The nanobody covered a largely hydrophobic surface of a thioredoxin family protein from Comamonadaceae, formed by a strand, a helix and their adjoining loops. All structures and effects on binding described here are a model's predictions, presumably reasonable but never measured.

Target sequence: MDEGTREIGPRLWVIALCAGWCGVCRDWRPAFLATARAHPEWRFAWVDVEDEDEAMGGVDITTFPSVLIARGREALFFGAIGPSQAALERLASALENQPALLPGDAQALLERLLPEVLPRTST

Starting binder sequence: DVQLQESGGGLVQAGGSLRLSCAASGSISDFYIMGWWRQAPGKEREFVARIQNGDTTYLADSVKGRFTISIDSAENTLALQMNRLKPEDTAVYYCFAVSSNQYWGQGTQVTVSS

Modelled complex:
């Protein structure tokens, strides 16, 4: 891994998928933001799934918090995560070097979020 | 620290079946993702299948309908059921898992003869 060569490849997106009514999500947000500060090489967004209902496109989040992790425009992971900075960092790091996958719902969700939602919700 | 150990590889004729297992030294329920990758001689490592939270599975197009990935809670193992095997399935198969760290097994050889 070449730590100093960010310009060569697309940056990782780490996207929280949470709801305002979720207490675990509210408690987790400081750890999410601390992770963002610790990793300026990655891009972070905090998405409220009810505010962004149209972009969610019928995708159902049954367990909070959940994350969508992508490299550029390629979805790598979509699912629940334990609400800690360490868990988030290790999952994102493990996925950063994985070959891209073509998952159906996760890839489609990423494509709907990228143009407007992610720029507006970036932290 | 978690260790992953693959088993179940071997030689099988085309059209046959094999079941690979991946045993973990810690609780398999602690992983966010587990999966299988394979590497044939002279080729890049390629994705085969993965399972993640909420029992969501993804399979490579080349194995859909033939392979099934599952977790065996009683045995604390990840399994890959491989049916209707083809010579192009010949490869070393690696178990992969992510929790507090990422882990790879050492691989198990699968050879499919025509």
């Amino acid at each position: 891994m070449d730590e100093g060569t960010r310009e060569i490849g697309p940056r990782l997106w780490v996207i929280a998928l949470c709801a305002g009514w979720c207490g675990v999500c509210r408690d987790w947000r400081p750890a999410f933001l601390a992770t963002a500060r610790a990793h300026p090489e990655w891009r972070f967004a905090w998405v409220d799934v009810e505010d962004e209902d149209e972009a969610m496109g019928g995708v159902d989040i049954t367990t909070f918090p959940s994350v969508l992790i992508a490299r550029g425009r390629e979805a790598l992971f979509f699912g629940a995560i334990g609400p800690s900075q360490a868990a988030l960092e290790r999952l994102a790091s493990a996925l950063e070097n994985q070959p891209a996958l073509l998952p159906g719902d996760a890839q489609a969700l990423l494509e709907r979020l990228l143009p407007e939602v992610l720029p507006r919700t970036s932290t | 620290d978690v260790q992953l150990q693959e088993s179940g590889g071997g030689l099988v004729q085309a059209g046959g079946s094999l079941r690979l297992s991946c045993a973990a030294s810690g609780s398999i329920s602690d992983f966010y993702i587990m999966g299988w990758w394979r590497q044939a001689p002279g080729k890049e490592r390629e994705f085969v299948a993965r399972i993640q939270n909420g029992d969501t599975t993804y399979l490579a197009d080349s194995v859909k309908g033939r392979f099934t990935i599952s977790i065996d809670s009683a045995e604390n193992t990840l399994a890959l059921q491989m049916n209707r095997l083809k010579p192009e399935d010949t490869a070393v198969y690696y178990c992969f898992a992510v929790s507090s760290n990422q882990y790879w097994g050492q691989g198990t050889q699968v050879t499919v003869s025509s």

Numbering runs sequentially along each chain and follows no antibody scheme. Initially, the binder's CDR1 and CDR2 gathered around target strand residue F77, CDR3 lay against the helix carrying R90, and the framework met the following loop. Each step changed the current lead, the best binder so far.

## Step 1: Y32G, V98H

In CDR1, Y32 packed against target F77, I81 and A87, while V98 in CDR3 touched target L91 and A94. With glycine and histidine there, predicted affinity decreased. The variant could not be placed reliably; lost aromatic packing or a poorly fitting histidine could have been responsible.

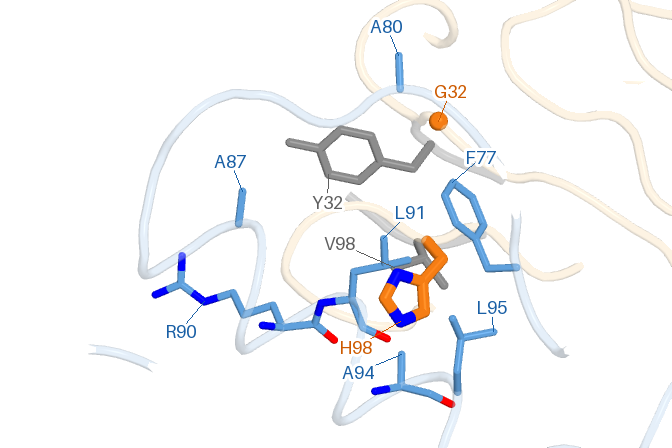
Y32G and V98H laid onto the earlier pose, with old side chains gray, new ones orange and target residues, including F77 and L91, blue. Dashes in these pictures mark polar contacts in a single prediction; the text follows the consensus of the predictions, so the two can differ.

## Step 2: Q102K

Lysine replaced a CDR3 glutamine that grazed target A94 and Q98. Predicted affinity stayed about the same, and the starting design remained the current lead. The new pose was too uncertain to interpret.

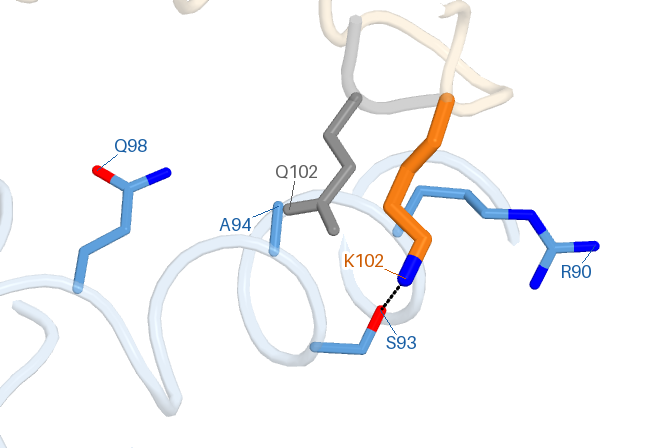
Q102K beside target R90, A94 and Q98.

## Step 3: N53I, S99P

N53 in CDR2 lightly touched target F77, G79 and A80, as S99 in CDR3 did target R90. The changes left predicted affinity essentially level and were dropped. Isoleucine found no stable partner and proline only brushed target R90 and A94, suggesting that little was gained or lost.

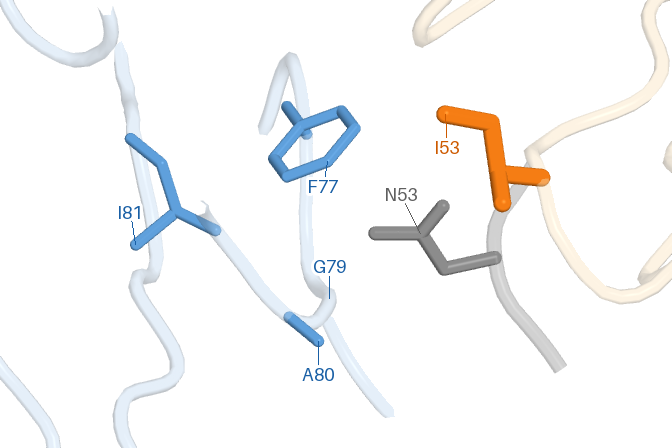
N53I near target F77, G79 and A80.

## Step 4: Y32K, N53P, N101T

These changes replaced the tyrosine lying on target F77, I81 and A87, and two asparagines skimming the target strand and R90. Predicted affinity decreased. No dependable pose emerged, though lysine was plausibly a poor substitute for a ring on that hydrophobic patch.

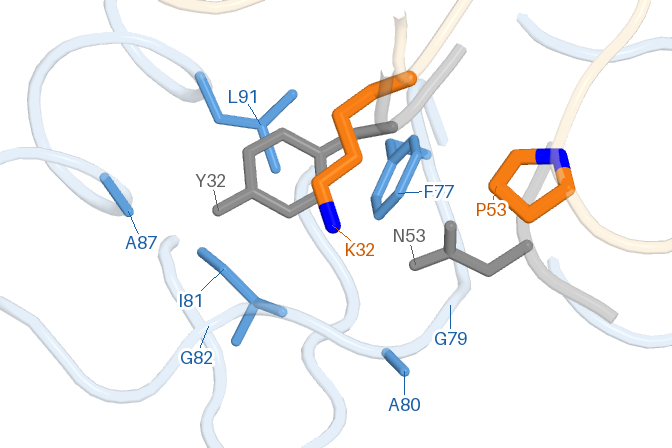
Y32K and N53P with target F77, I81 and A87.

## Step 5: Q102E

The CDR3 glutamine at the fringe of target A94 and Q98 became glutamate. Predicted affinity increased, and the change was kept. E102 packed against target R90 and formed a salt bridge with it, a charge pairing unavailable to glutamine or lysine that probably explained the gain.

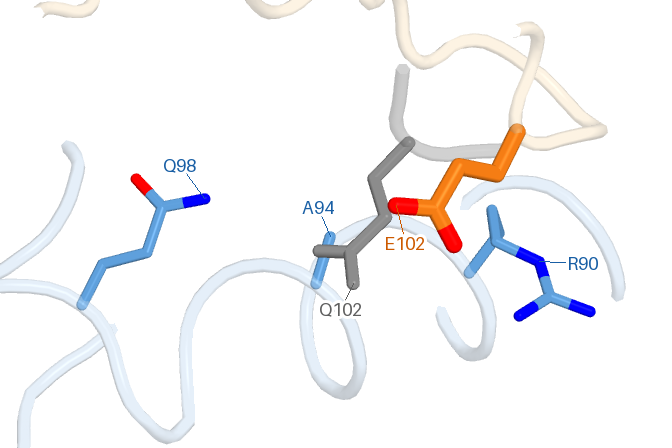
Q102E with target R90, A94 and Q98.

## Step 6: Q52F

Q52 in CDR2, which rested on target F77, became phenylalanine. A large decrease in predicted affinity followed. The binder had no well-defined placement; the site may have lacked room for a rigid ring where a flexible, polar chain had fitted.

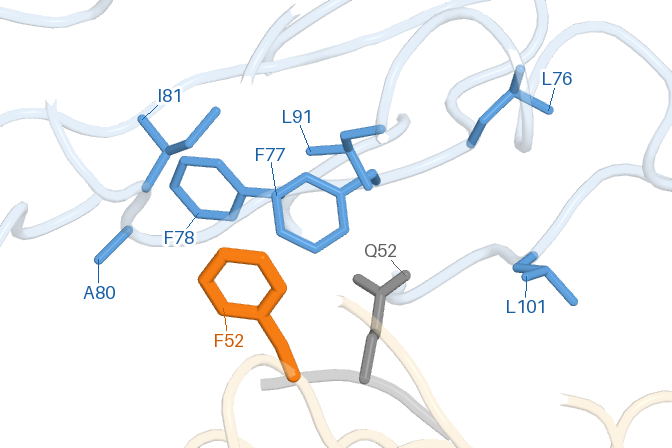
Q52F near target L76, F77 and F78.

## Step 7: Y32D, R50K

In the current lead, Y32 supplemented its packing with a hydrogen bond to the target G82 backbone. R50 in CDR2 bonded to target Q98 and the backbone of L76 and P99. Replacing both decreased predicted affinity sharply and left the pose unresolved. Aspartate likely suited the hydrophobic patch poorly, and lysine offers fewer hydrogen-bonding directions than arginine.

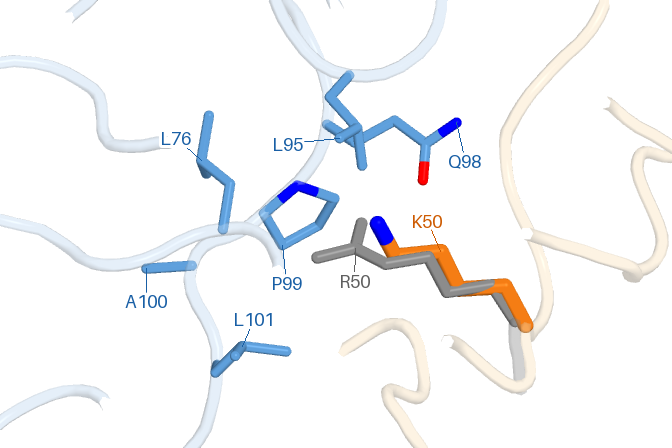
R50K laid onto the earlier pose, near target L76, Q98 and P99.

## Step 8: T56F

T56 in CDR2 had no lasting contact with the target. Phenylalanine made no appreciable difference to predicted affinity and was not retained. It too lacked a steady partner, presumably lying outside the main interface.

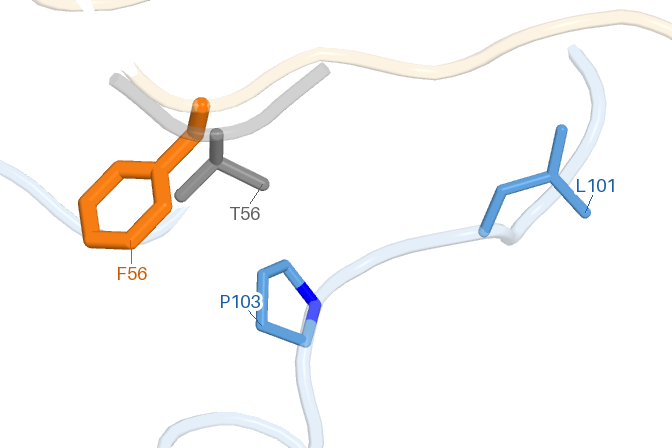
T56F with target L101 and P103.

## Step 9: Y32V, Q52H, N53R

Binder Y32 and Q52 both leaned on target F77, while N53 grazed target F78. Predicted affinity decreased greatly after the triple change. No trustworthy pose was obtained, but disrupted packing around target F77 was a plausible cause.

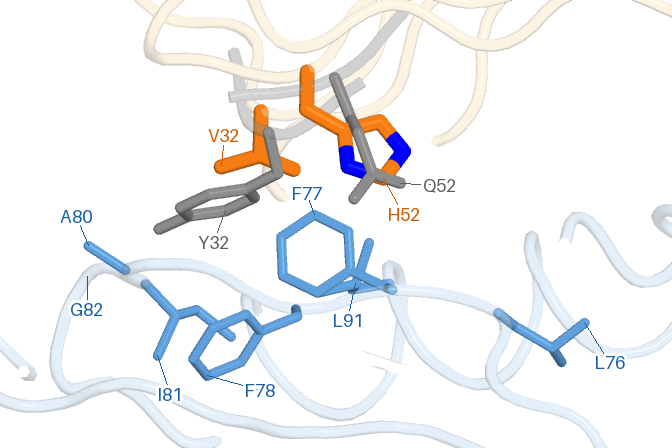
Y32V and Q52H around target F77, I81 and G82.

## Step 10: Y58D, F96L, N101S

Y58 in CDR2 had no consistent contact, and CDR3 residues F96 and N101 only brushed target Q98 and R90, respectively. The result was a large decrease in predicted affinity, without a reliable pose. Those sparse contacts did not explain the loss.

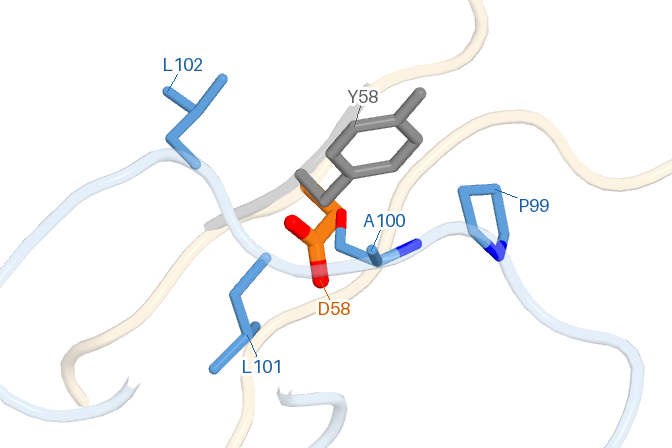
Y58D laid onto the earlier pose, beside target P99, A100 and L101.

## Step 11: I33L, Y58K, S100D

I33 in CDR1 sat against target F77, L91 and L95, Y58 had no steady partner, and S100 in CDR3 touched target A86. Together the changes increased predicted affinity greatly, and all were carried forward.

Binder L33 still met target L91 and L95. K58 lay along target P99 and A100, bonding to the latter's backbone, and D100 hydrogen-bonded to target S84. These additions may have outweighed the lost contact between binder V98 and target A94, although no single change could be credited.

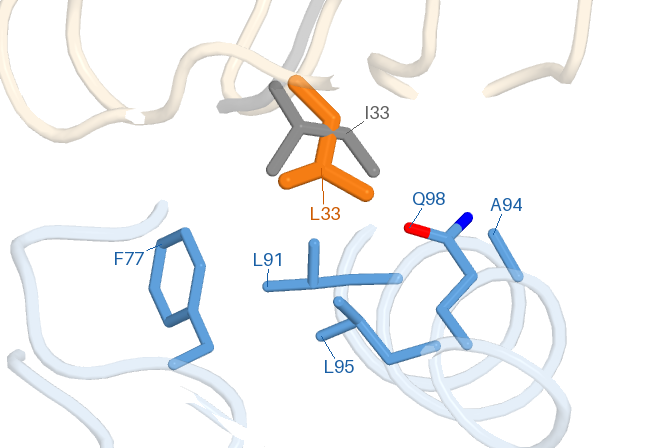
I33L among target F77, L91 and L95.

## Step 12: N53H, S99F

Binder N53 now touched target F77 and bonded to the F78 backbone, while S99 skimmed target A87 and R90. Predicted affinity decreased steeply. Histidine merely grazed target A80, and phenylalanine target R90. Binder V98 regained target A94, but F47 and R50 lost some packing and D100 its hydrogen bond, suggesting that the bulkier residues shifted the binder.

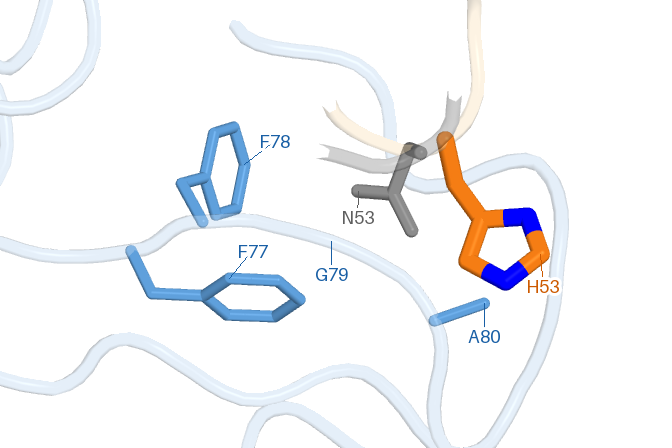
N53H beside target F77, F78 and A80.

## Step 13: Y32R, R50K

Binder Y32 covered target F77, I81, A87 and L91, and R50 linked the target strand and loop through hydrogen bonds. Changing both brought a large decrease in predicted affinity. The pose was uncertain, and either the lost ring or a weakened bond network could have been the cause.

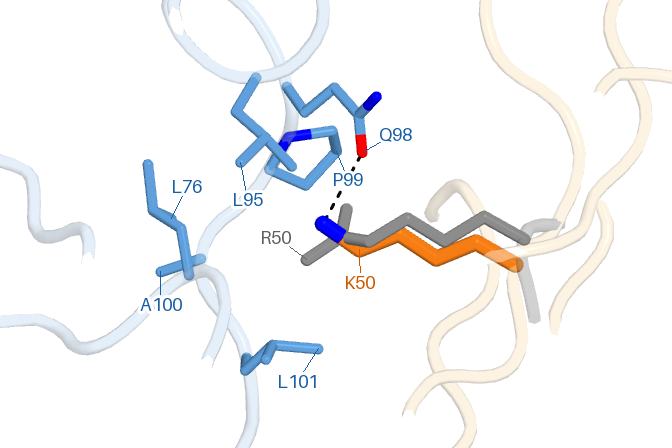
R50K with target L76, Q98 and P99.

## Step 14: S29F, K58Y

S29 in CDR1 made no regular contact, whereas K58 engaged target P99 and A100. With phenylalanine and the original tyrosine in their places, predicted affinity decreased strongly. Binder F29 remained unengaged and Y58 lay on target L101 and L102. Bonds from R50 to target P99 and from D100 to target S84 disappeared, perhaps because the tyrosine displaced the binder.

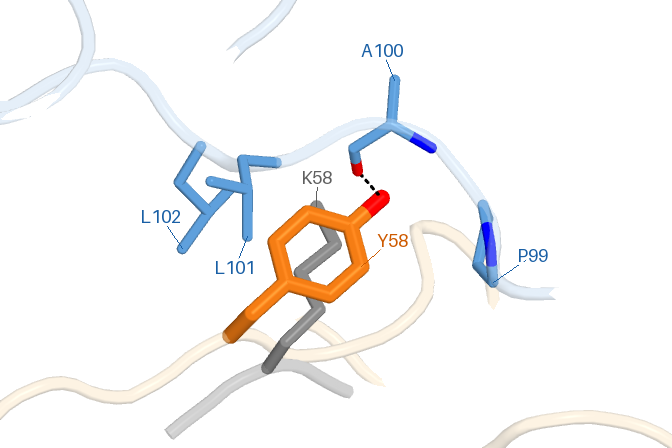
K58Y along target P99, A100, L101 and L102.

## Step 15: Q52E, K58V

In CDR2, Q52 rested on target F77, and K58 touched target P99 and bonded to the A100 backbone. Predicted affinity increased, making this variant the current lead. E52 stayed on target F77, while V58 packed against target P99 and L101 without the backbone bond. Compact hydrophobic contact may have suited this loop, but the two changes were not separated.

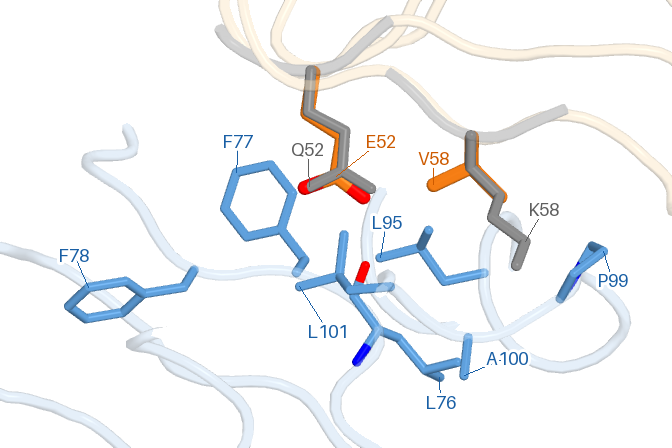
K58V and Q52E with target F77, P99 and L101.

## Step 16: V98I, N101P

In CDR3, V98 pressed against target R90 and N101 just reached it. This pair of changes decreased predicted affinity substantially. Isoleucine added contact with target A94, while proline remained marginal. Binder N53 switched its backbone partner from target A80 to F78, L33 left target F77, and D100 lost target S84. Extra bulk or a stiffer backbone may have repositioned CDR3.

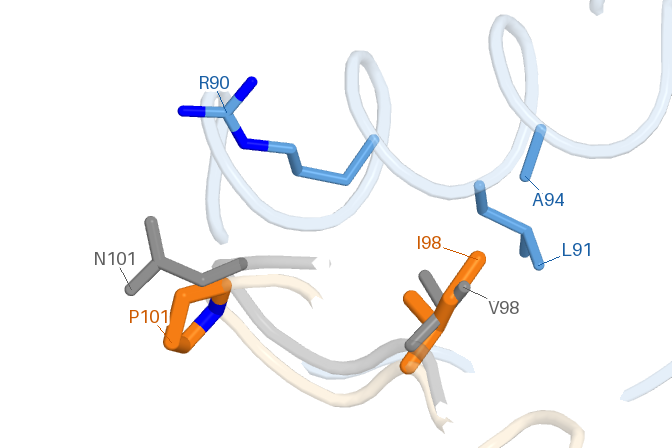
V98I and N101P near target R90, L91 and A94.

## Step 17: N53W, T56L, D100Y

Binder N53 bonded to the target A80 backbone, T56 grazed target L101, and D100 bonded to target S84 and touched A86. Predicted affinity showed a large decrease. Tryptophan found no stable contact, leucine brushed target F78, and tyrosine lay on target S84 and A87. Binder E52 and V98 gained contacts while L33 lost one. Giving up the hydrogen bonds of N53 and D100 probably contributed to the decline.

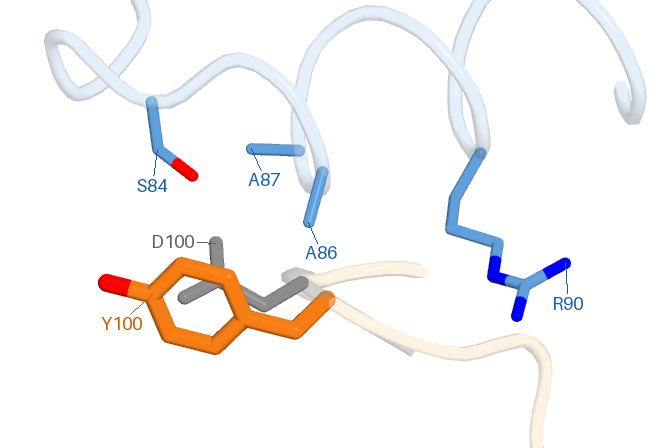
D100Y beside target S84, A86 and A87.

## The resulting design

The best design came from step 15 and carried I33L, Q52E, Y58V, S100D and Q102E. Its predicted affinity was far above that of the start, and its interface was modelled with confidence.

Final binder sequence: DVQLQESGGGLVQAGGSLRLSCAASGSISDFYLMGWWRQAPGKEREFVARIENGDTTVLADSVKGRFTISIDSAENTLALQMNRLKPEDTAVYYCFAVSDNEYWGQGTQVTVSS

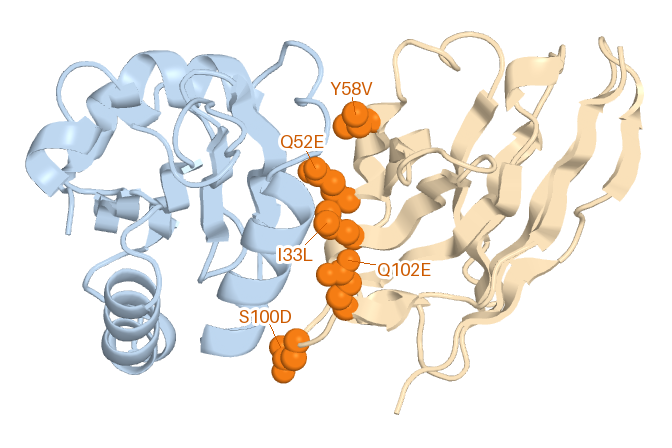
The final complex, with the target pale blue, the binder pale orange and side chains that differ from the start as orange spheres.

The predictions favored a binder with tyrosine at 32 and an aliphatic residue at 33 covering the hydrophobic patch around target F77. Arginine at 50 tied the target strand to the Q98–P99 loop, where framework W37 and F47 also packed. Every variant replacing Y32 or R50 fared worse, although neither was changed alone.

Around that core, the favored binder had a slender polar chain at 52, asparagine at 53 for the target backbone, and valine at 58 and 98. Acidic CDR3 residues appeared useful: aspartate at 100 for target S84, and glutamate at 102, whose salt bridge to target R90 appeared on introduction but was not among the final contacts. The predictions argued against a ring at 52 and, less directly, against added bulk at 53, 58 or 98–100 that disturbs neighbouring hydrogen bonds.